# Mutations in a minibinder against phosphinothricin acetyltransferase

A single histidine stands out at this site on phosphinothricin acetyltransferase, on an alanine-rich helix flanked by glutamate-bearing loops. The binder is an 84-residue design that lays two helices across this surface.

Target sequence: MTIRPATAADLAEVAAIYAHYVATSVITFDEVAPEAAFWEERLRELDGRGLPFLVADVEGEVAGYAYASQWRPKPAYRHSVEDSIYLAPGRTGRGLGRALLGELLPRCAKAGVRQVVAVIADTGEQGSAALHRSFGFEPAGRLKGVGFKLGRWVDTELMQLDLTG

Starting binder: RRRTRRDLRRVRRYREYIRIFNEYIRRAYRDFRAALRRALESGSGDPEELREIVRYYGRAIRSAASLRRRIRRKLNDVLRRLRR

In silico complex, binder last:
């Protein structure tokens, strides 16, 4: 297994992973899978800003991806990012999320990122929250009922890591 | 060999992704029809509301179909290698 920067050749597989969760779960609030152009632009944008977009390459398969993008659009947020981590269906519970986040965070620090935010939909499952806690993220708030998807109201849990020490 | 085993795993994964996009498109068509029915049953028939429903679901379906085509091309390339 190799954690490496994503290339354009990876993006159809990245999009497929995300589309699965768009269609089947509340872990993302997107209801429409983004177009190919979105993924191409995201890759170009992050590369141009020195922010990481990584894939977990398992013997030639894209088994997961992670990237860090600016927390919110206003320029004052340029030192704060949100992490996004998604694993291919059937690849959870195998340490891939830990490997991706473990490579993502040092690269964020090298790029001058000061704060990393995780936005975690409350599915009743603890895997994402536990993963982020294991890297030192701390609770930063809970937004009640802010999402509605698949017929249910969904809370989000915010977690935050300070990279400045 | 390792190369052949890798290619067989790729075929399996690519077929899984195609199934995901197929299911997504089916659901998008069902949701589209339901949204149209609700808009027409409200009695308004507002052309702008109907246009937005068509645009929204049209983008979703076209996006998924385009991504599915990219995965199909990758699948076909691997299958051609395995035929040797």
């Amino acid at each position: 297994m190799t954690i490496r920067p994503a290339t354009a050749a990876d993006l159809a597989e990245v999009a497929a992973i995300y589309a699965h969760y768009v269609a089947t779960s509340v872990i993302t609030f997107d209801e429409v899978a983004p177009e190919a152009a979105f993924w191409e632009e995201r890759l170009r944008e992050l590369d141009g800003r020195g922010l990481p977009f990584l894939v977990a390459d398992v013997e030639g398969e894209v088994a997961g991806y992670a990237y860090a993008s600016q927390w919110r659009p206003k320029p004052a947020y340029r030192h704060s990012v949100e992490d996004s981590i998604y694993l291919a269906p059937g690849r959870t519970g195998r340490g891939l999320g830990r490997a991706l986040l473990g490579e993502l965070l040092p690269r964020c620090a090298k790029a001058g990122v000061r704060q990393v935010v995780a936005v975690i939909a409350d599915t009743g499952e603890q895997g994402s929250a536990a993963l982020h806690r294991s890297f030192g993220f701390e609770p930063a708030g809970r937004l009640k009922g802010v999402g509605f998807k698949l017929g249910r109201w969904v809370d989000t849990e915010l977690m935050q890591l300070d990279l400045t020490g | 060999r390792r190369r052949t085993r890798r290619d067989l795993r790729r075929v399996r994964r690519y077929r899984e992704y195609i199934r995901i996009f197929n299911e997504y498109i089916r659901r998008a068509y069902r949701d589209f029809r339901a949204a149209l029915r609700r808009a027409l049953e409200s009695g308004s028939g507002d052309p702008e509301e109907l246009r937005e429903i068509v645009r929204y679901y049209g983008r979703a379906i076209r996006s998924a179909a385009s991504l599915r085509r990219r995965i199909r091309r990758k699948l076909n390339d691997v299958l051609r290698r395995l035929r040797r």

All structures and binding effects here are computed, not measured, and may be mistaken. Each variant is compared with the parent, the best design so far, and all mutations are in the binder.

## R70M and K74R

Together, R70M and K74R in helix 2 lower computed binding. M70 lies against target A12 and A36 but gives up the salt bridge to E40, while R74 gains one to target E13. Binder Y24 and I71 also lose contacts, and neither mutation can be blamed alone.

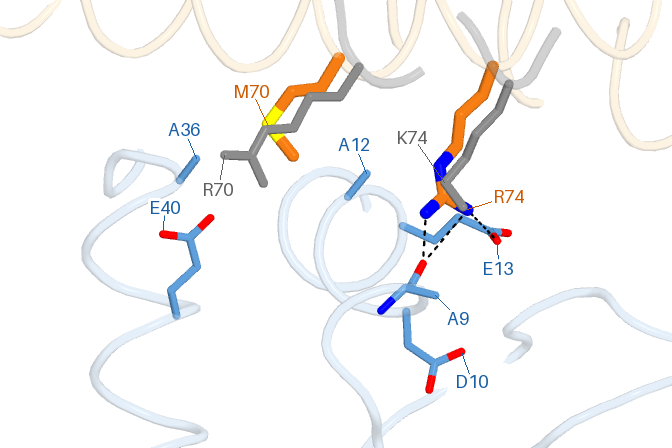
R70M and K74R, with old side chains gray, new ones orange, and target residues including A12, E13 and E40 blue. Dashes in these pictures mark polar contacts in a single prediction; the description keeps to bonds found in a majority of the models.

## R10I and K74R

Computed binding falls sharply when R10I in helix 1 accompanies K74R. In the parent, R10 only grazes target G60 and E61, and K74 hydrogen-bonds to the backbone of target A9. The variant cannot be placed reliably, so contacts do not explain the loss.

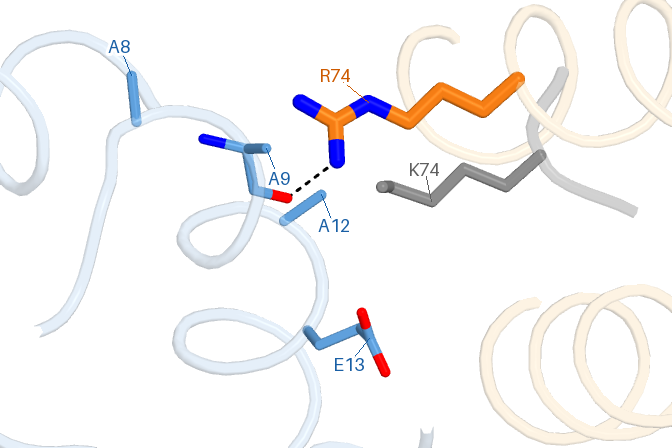
K74R beside target A9, A12 and E13.

## I20F

I20F in helix 1 raises computed binding substantially. Isoleucine touches only target H20, whereas phenylalanine spans A19, H20 and A23, probably covering more of the exposed nonpolar surface. Binder Y14 and I71 gain contacts as well, although Y24 and R27 lose hydrogen bonds to the target backbone. This variant becomes the parent.

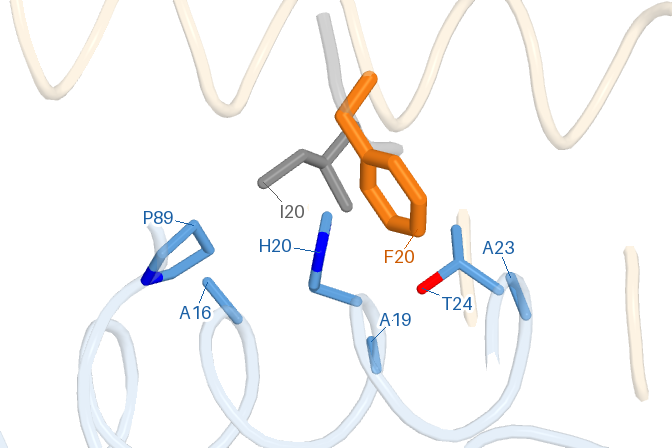
I20F beside target A19, H20 and A23.

## S63W and K74F

With S63W and K74F in helix 2, computed binding drops steeply. The parent's S63 hydrogen-bonds to the target backbone at A33 and P34, and its K74 does so at A9. No dependable complex emerges; bulky rings may fit poorly so near the backbone.

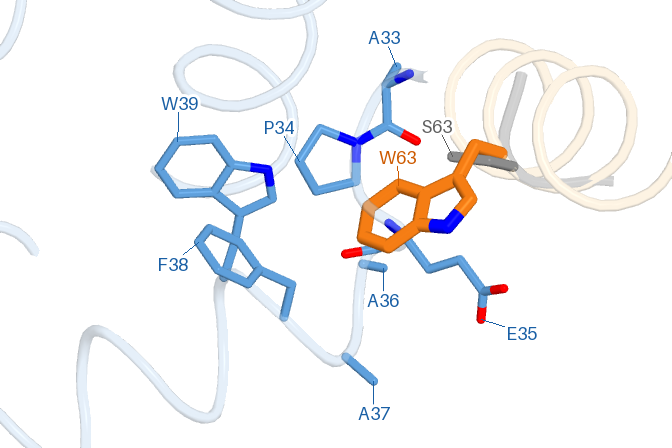
S63W laid onto the parent's pose, near target A33, P34 and E35.

## R6L and I71V

Pairing R6L in helix 1 with I71V in helix 2 sends computed binding far down. L6 retains little of arginine's contact with target E59. I71 rests on target A12, E13 and A16, but valine, one carbon smaller, scarcely reaches A12. Either loss could contribute.

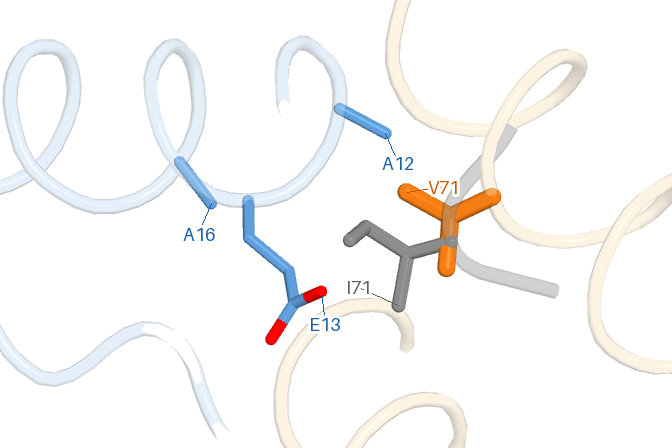
I71V beside target A12, E13 and A16.

## F20N

F20N greatly reduces computed binding. Asparagine hydrogen-bonds to target H20 but gives up the ring's packing across A19, H20 and A23, and binder Y14 loses its hydrogen bond to target E13. A polar contact appears to be a poor substitute for nonpolar coverage here.

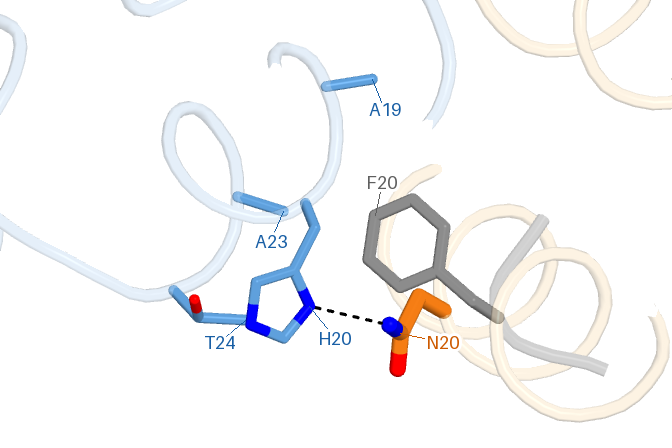
F20N beside target A19, H20 and A23.

## S63T and V78A

Computed binding goes up with S63T and V78A in helix 2. Threonine trades serine's hydrogen bonds to the target backbone for packing against A33, while staying on E35. Position 78 has no lasting target contact either way. Threonine's extra methyl group is a plausible cause, but the mutations are not tested separately. Both are carried forward in the new parent.

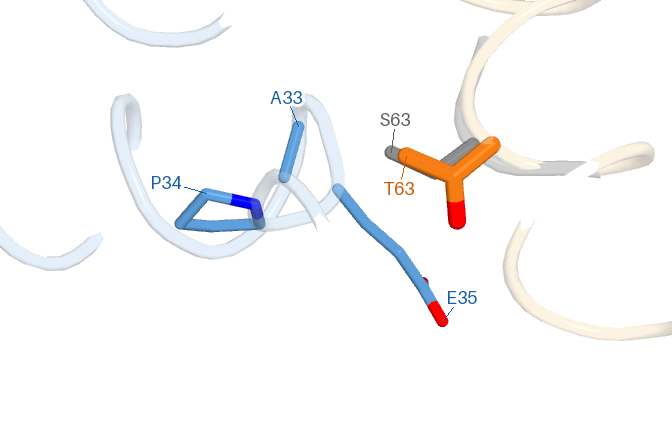
S63T beside target A33, P34 and E35.

## R70G

R70G leaves computed binding about level, and the parent is retained. Glycine loses the salt bridge to target E40 and the contact with A36, suggesting that these add little on balance.

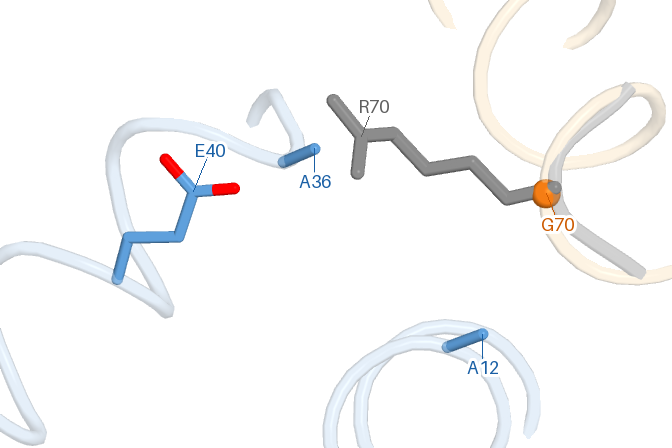
R70G near target A12, A36 and E40.

## I71S

A large fall in computed binding follows I71S. The variant has no reliable placement, but a small, polar serine presumably cannot fill the space that isoleucine occupies over target A12, E13 and A16.

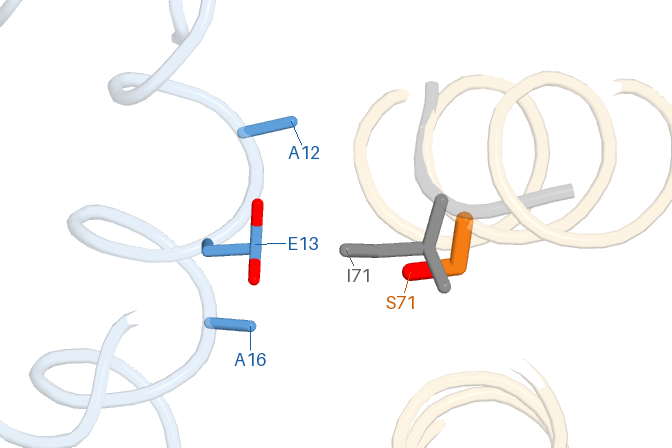
I71S laid onto the parent's pose, near target A12, E13 and A16.

## A60K

Computed binding is essentially unchanged by A60K in helix 2, which is not kept. Lysine touches target V32 as alanine does, probably through its hydrocarbon stem. A new hydrogen bond from binder Y56 to target E31 brings no evident gain.

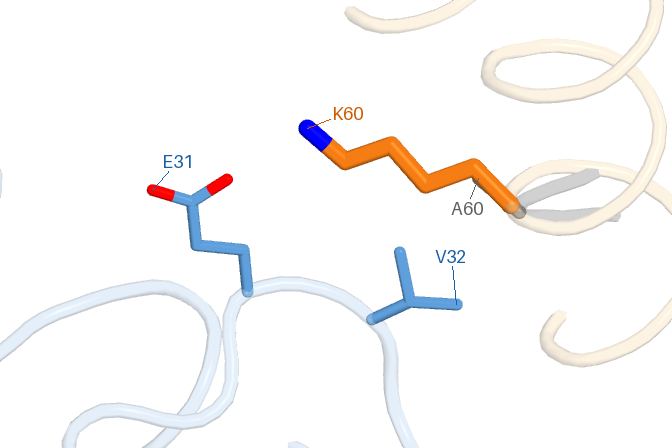
A60K beside target E31 and V32.

## R9K and R59Q

R9K in helix 1 and R59Q in helix 2 jointly bring computed binding down. K9 preserves the packing and salt bridge with target E59, whereas Q59 loses arginine's contact with target V32. That points toward R59Q, without isolating it.

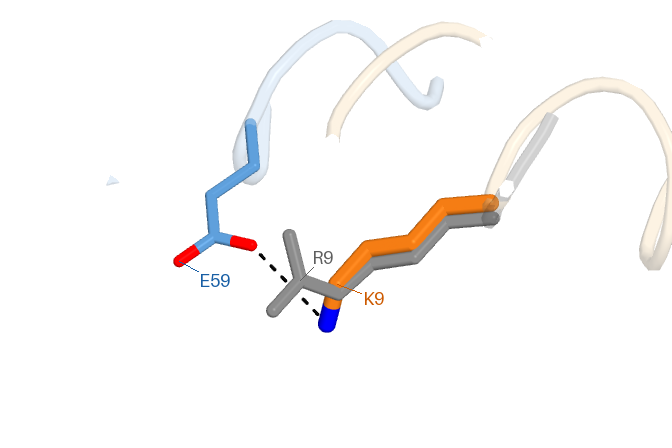
R9K beside target E59.

## A60G

A60G decreases computed binding. Without its methyl group, the residue hardly meets target V32, and binder Y56 loses contact with that valine too. Glycine may also destabilize the helix.

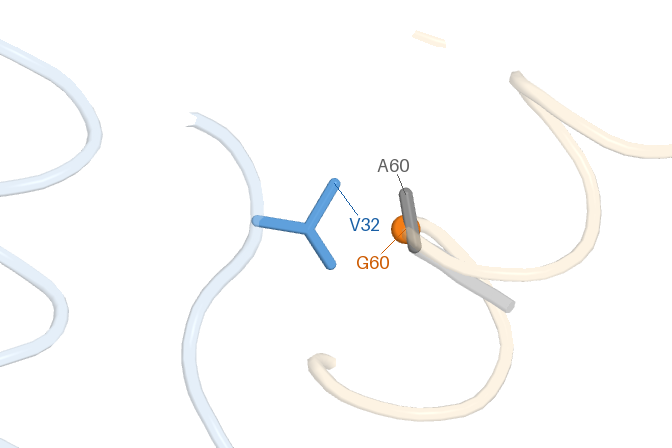
A60G beside target V32.

## R70Y

Computed binding goes down markedly with R70Y. Tyrosine sits on target A12 and A36, and the salt bridge to E40 disappears. Because glycine loses that bridge harmlessly, the likelier cause is that the ring disturbs the wider fit: binder R13, L67 and I71 lose contacts with target P89, A15 and E13, respectively.

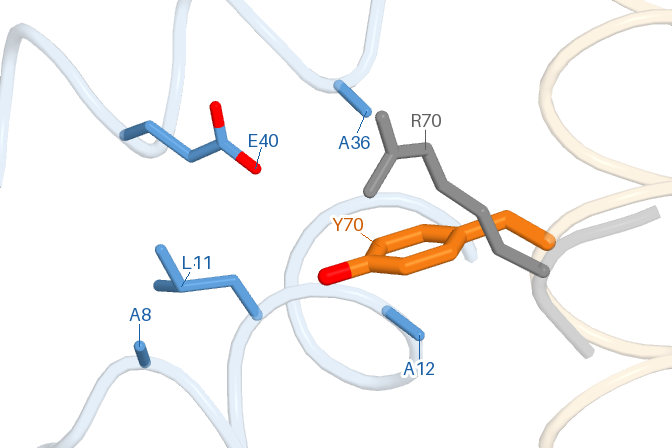
R70Y beside target A12, A36 and E40.

## F20M

F20M holds computed binding roughly steady, and the parent keeps phenylalanine. Methionine covers target A19 and H20 and reaches A16 in place of A23. Nonpolar reach therefore seems to matter more than aromaticity.

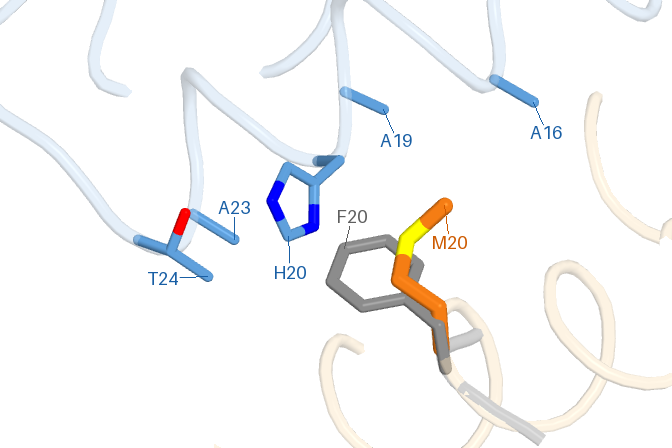
F20M beside target A16, A19, H20 and A23.

## K74N

With K74N, computed binding declines. Lysine hydrogen-bonds to the backbone of target A9 and lies along E13. Asparagine only brushes A9 and A12 and is probably too short to do the same job.

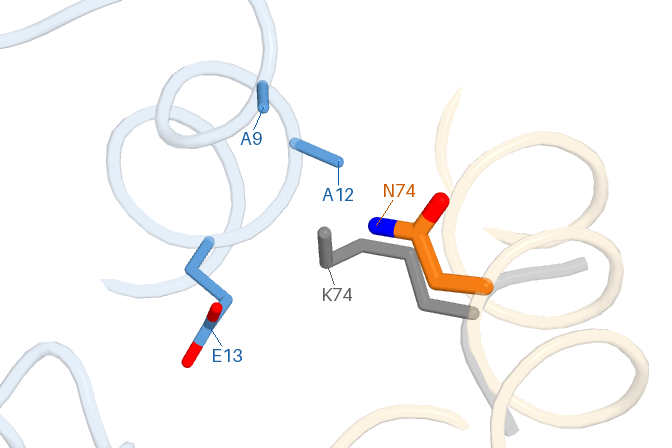
K74N near target A9, A12 and E13.

## Y17F and R70E

Combining Y17F in helix 1 with R70E lowers computed binding. F17 keeps target A16 and adds I17. E70 loses the salt bridge and carries the same charge as target E40, while binder L67 comes off target A36. Charge repulsion is possible, but the missing tyrosine hydroxyl could also matter.

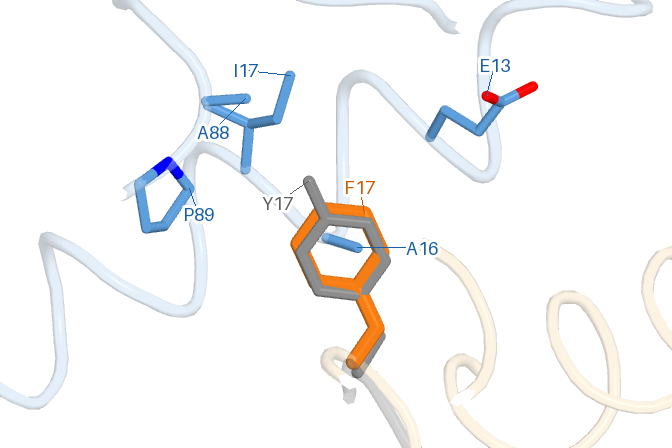
Y17F beside target E13, A16 and I17.

## R13D and R70Y

Computed binding plunges with R13D in helix 1 plus R70Y, and no trustworthy complex is predicted. The parent's R13 forms a salt bridge with target E61 and a hydrogen bond to the backbone of P89, roles that a short, acidic aspartate is unlikely to fill. R70Y is already very damaging alone, however, so the cost of R13D is unknown.

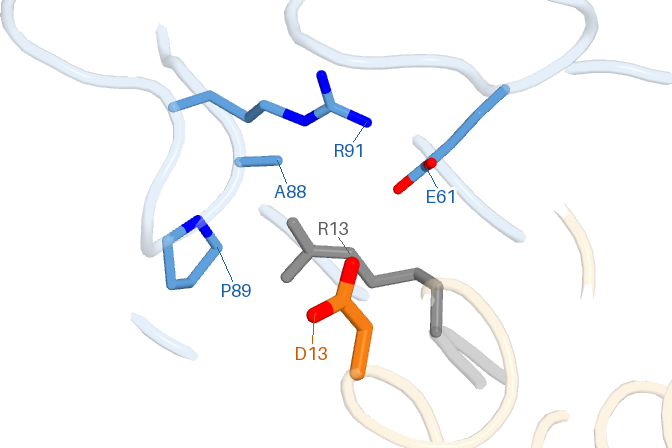
R13D near target E61, P89 and R91.

## R6L

On its own, R6L reduces computed binding. Leucine still touches target E59 but removes a positive charge near that acidic loop, and binder I71 loses contact with target A16. The drop is smaller than that of R6L with I71V, suggesting that valine adds a penalty, although the parents differ.

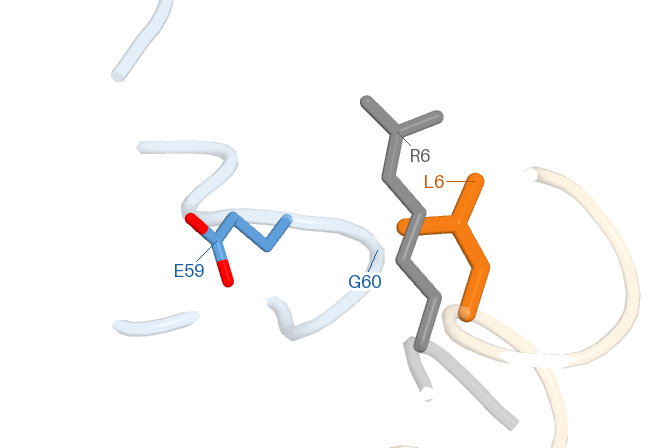
R6L beside target E59 and G60.

## The resulting design

The best design carries I20F, S63T and V78A. Its computed binding is far above that of the starting binder, and its interface is predicted with confidence.

Final binder: RRRTRRDLRRVRRYREYIRFFNEYIRRAYRDFRAALRRALESGSGDPEELREIVRYYGRAIRTAASLRRRIRRKLNDALRRLRR

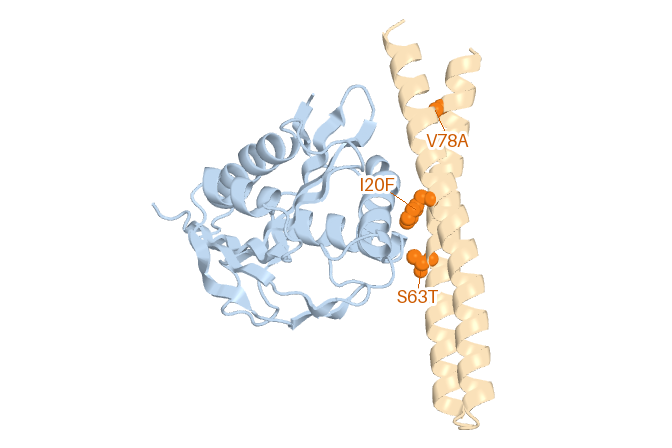
The final complex, with the target pale blue, the binder pale orange, and the side chains changed from the start as orange spheres.

## What this target favors

The predictions favor nonpolar coverage of the target's alanine-rich helix. Binder position 20 does best with phenylalanine or methionine over target A19 and H20, and position 71 with isoleucine over A12, E13 and A16. Along the neighboring loop, binder position 60 needs a side chain against target V32, with alanine sufficient, and threonine at 63 is favored in combination with alanine at 78.

Around this core, the favored binder keeps long, basic side chains: K74 reaches the backbone of target A9, while binder R6, R9 and R13 face target E59 and E61. Of these, only K74 and R6 are tested singly. The salt bridge from binder R70 appears dispensable. The predictions argue against small polar residues at 20 or 71, glycine at 60 and tyrosine at 70, and against placing large aromatics at 63 and 74 together.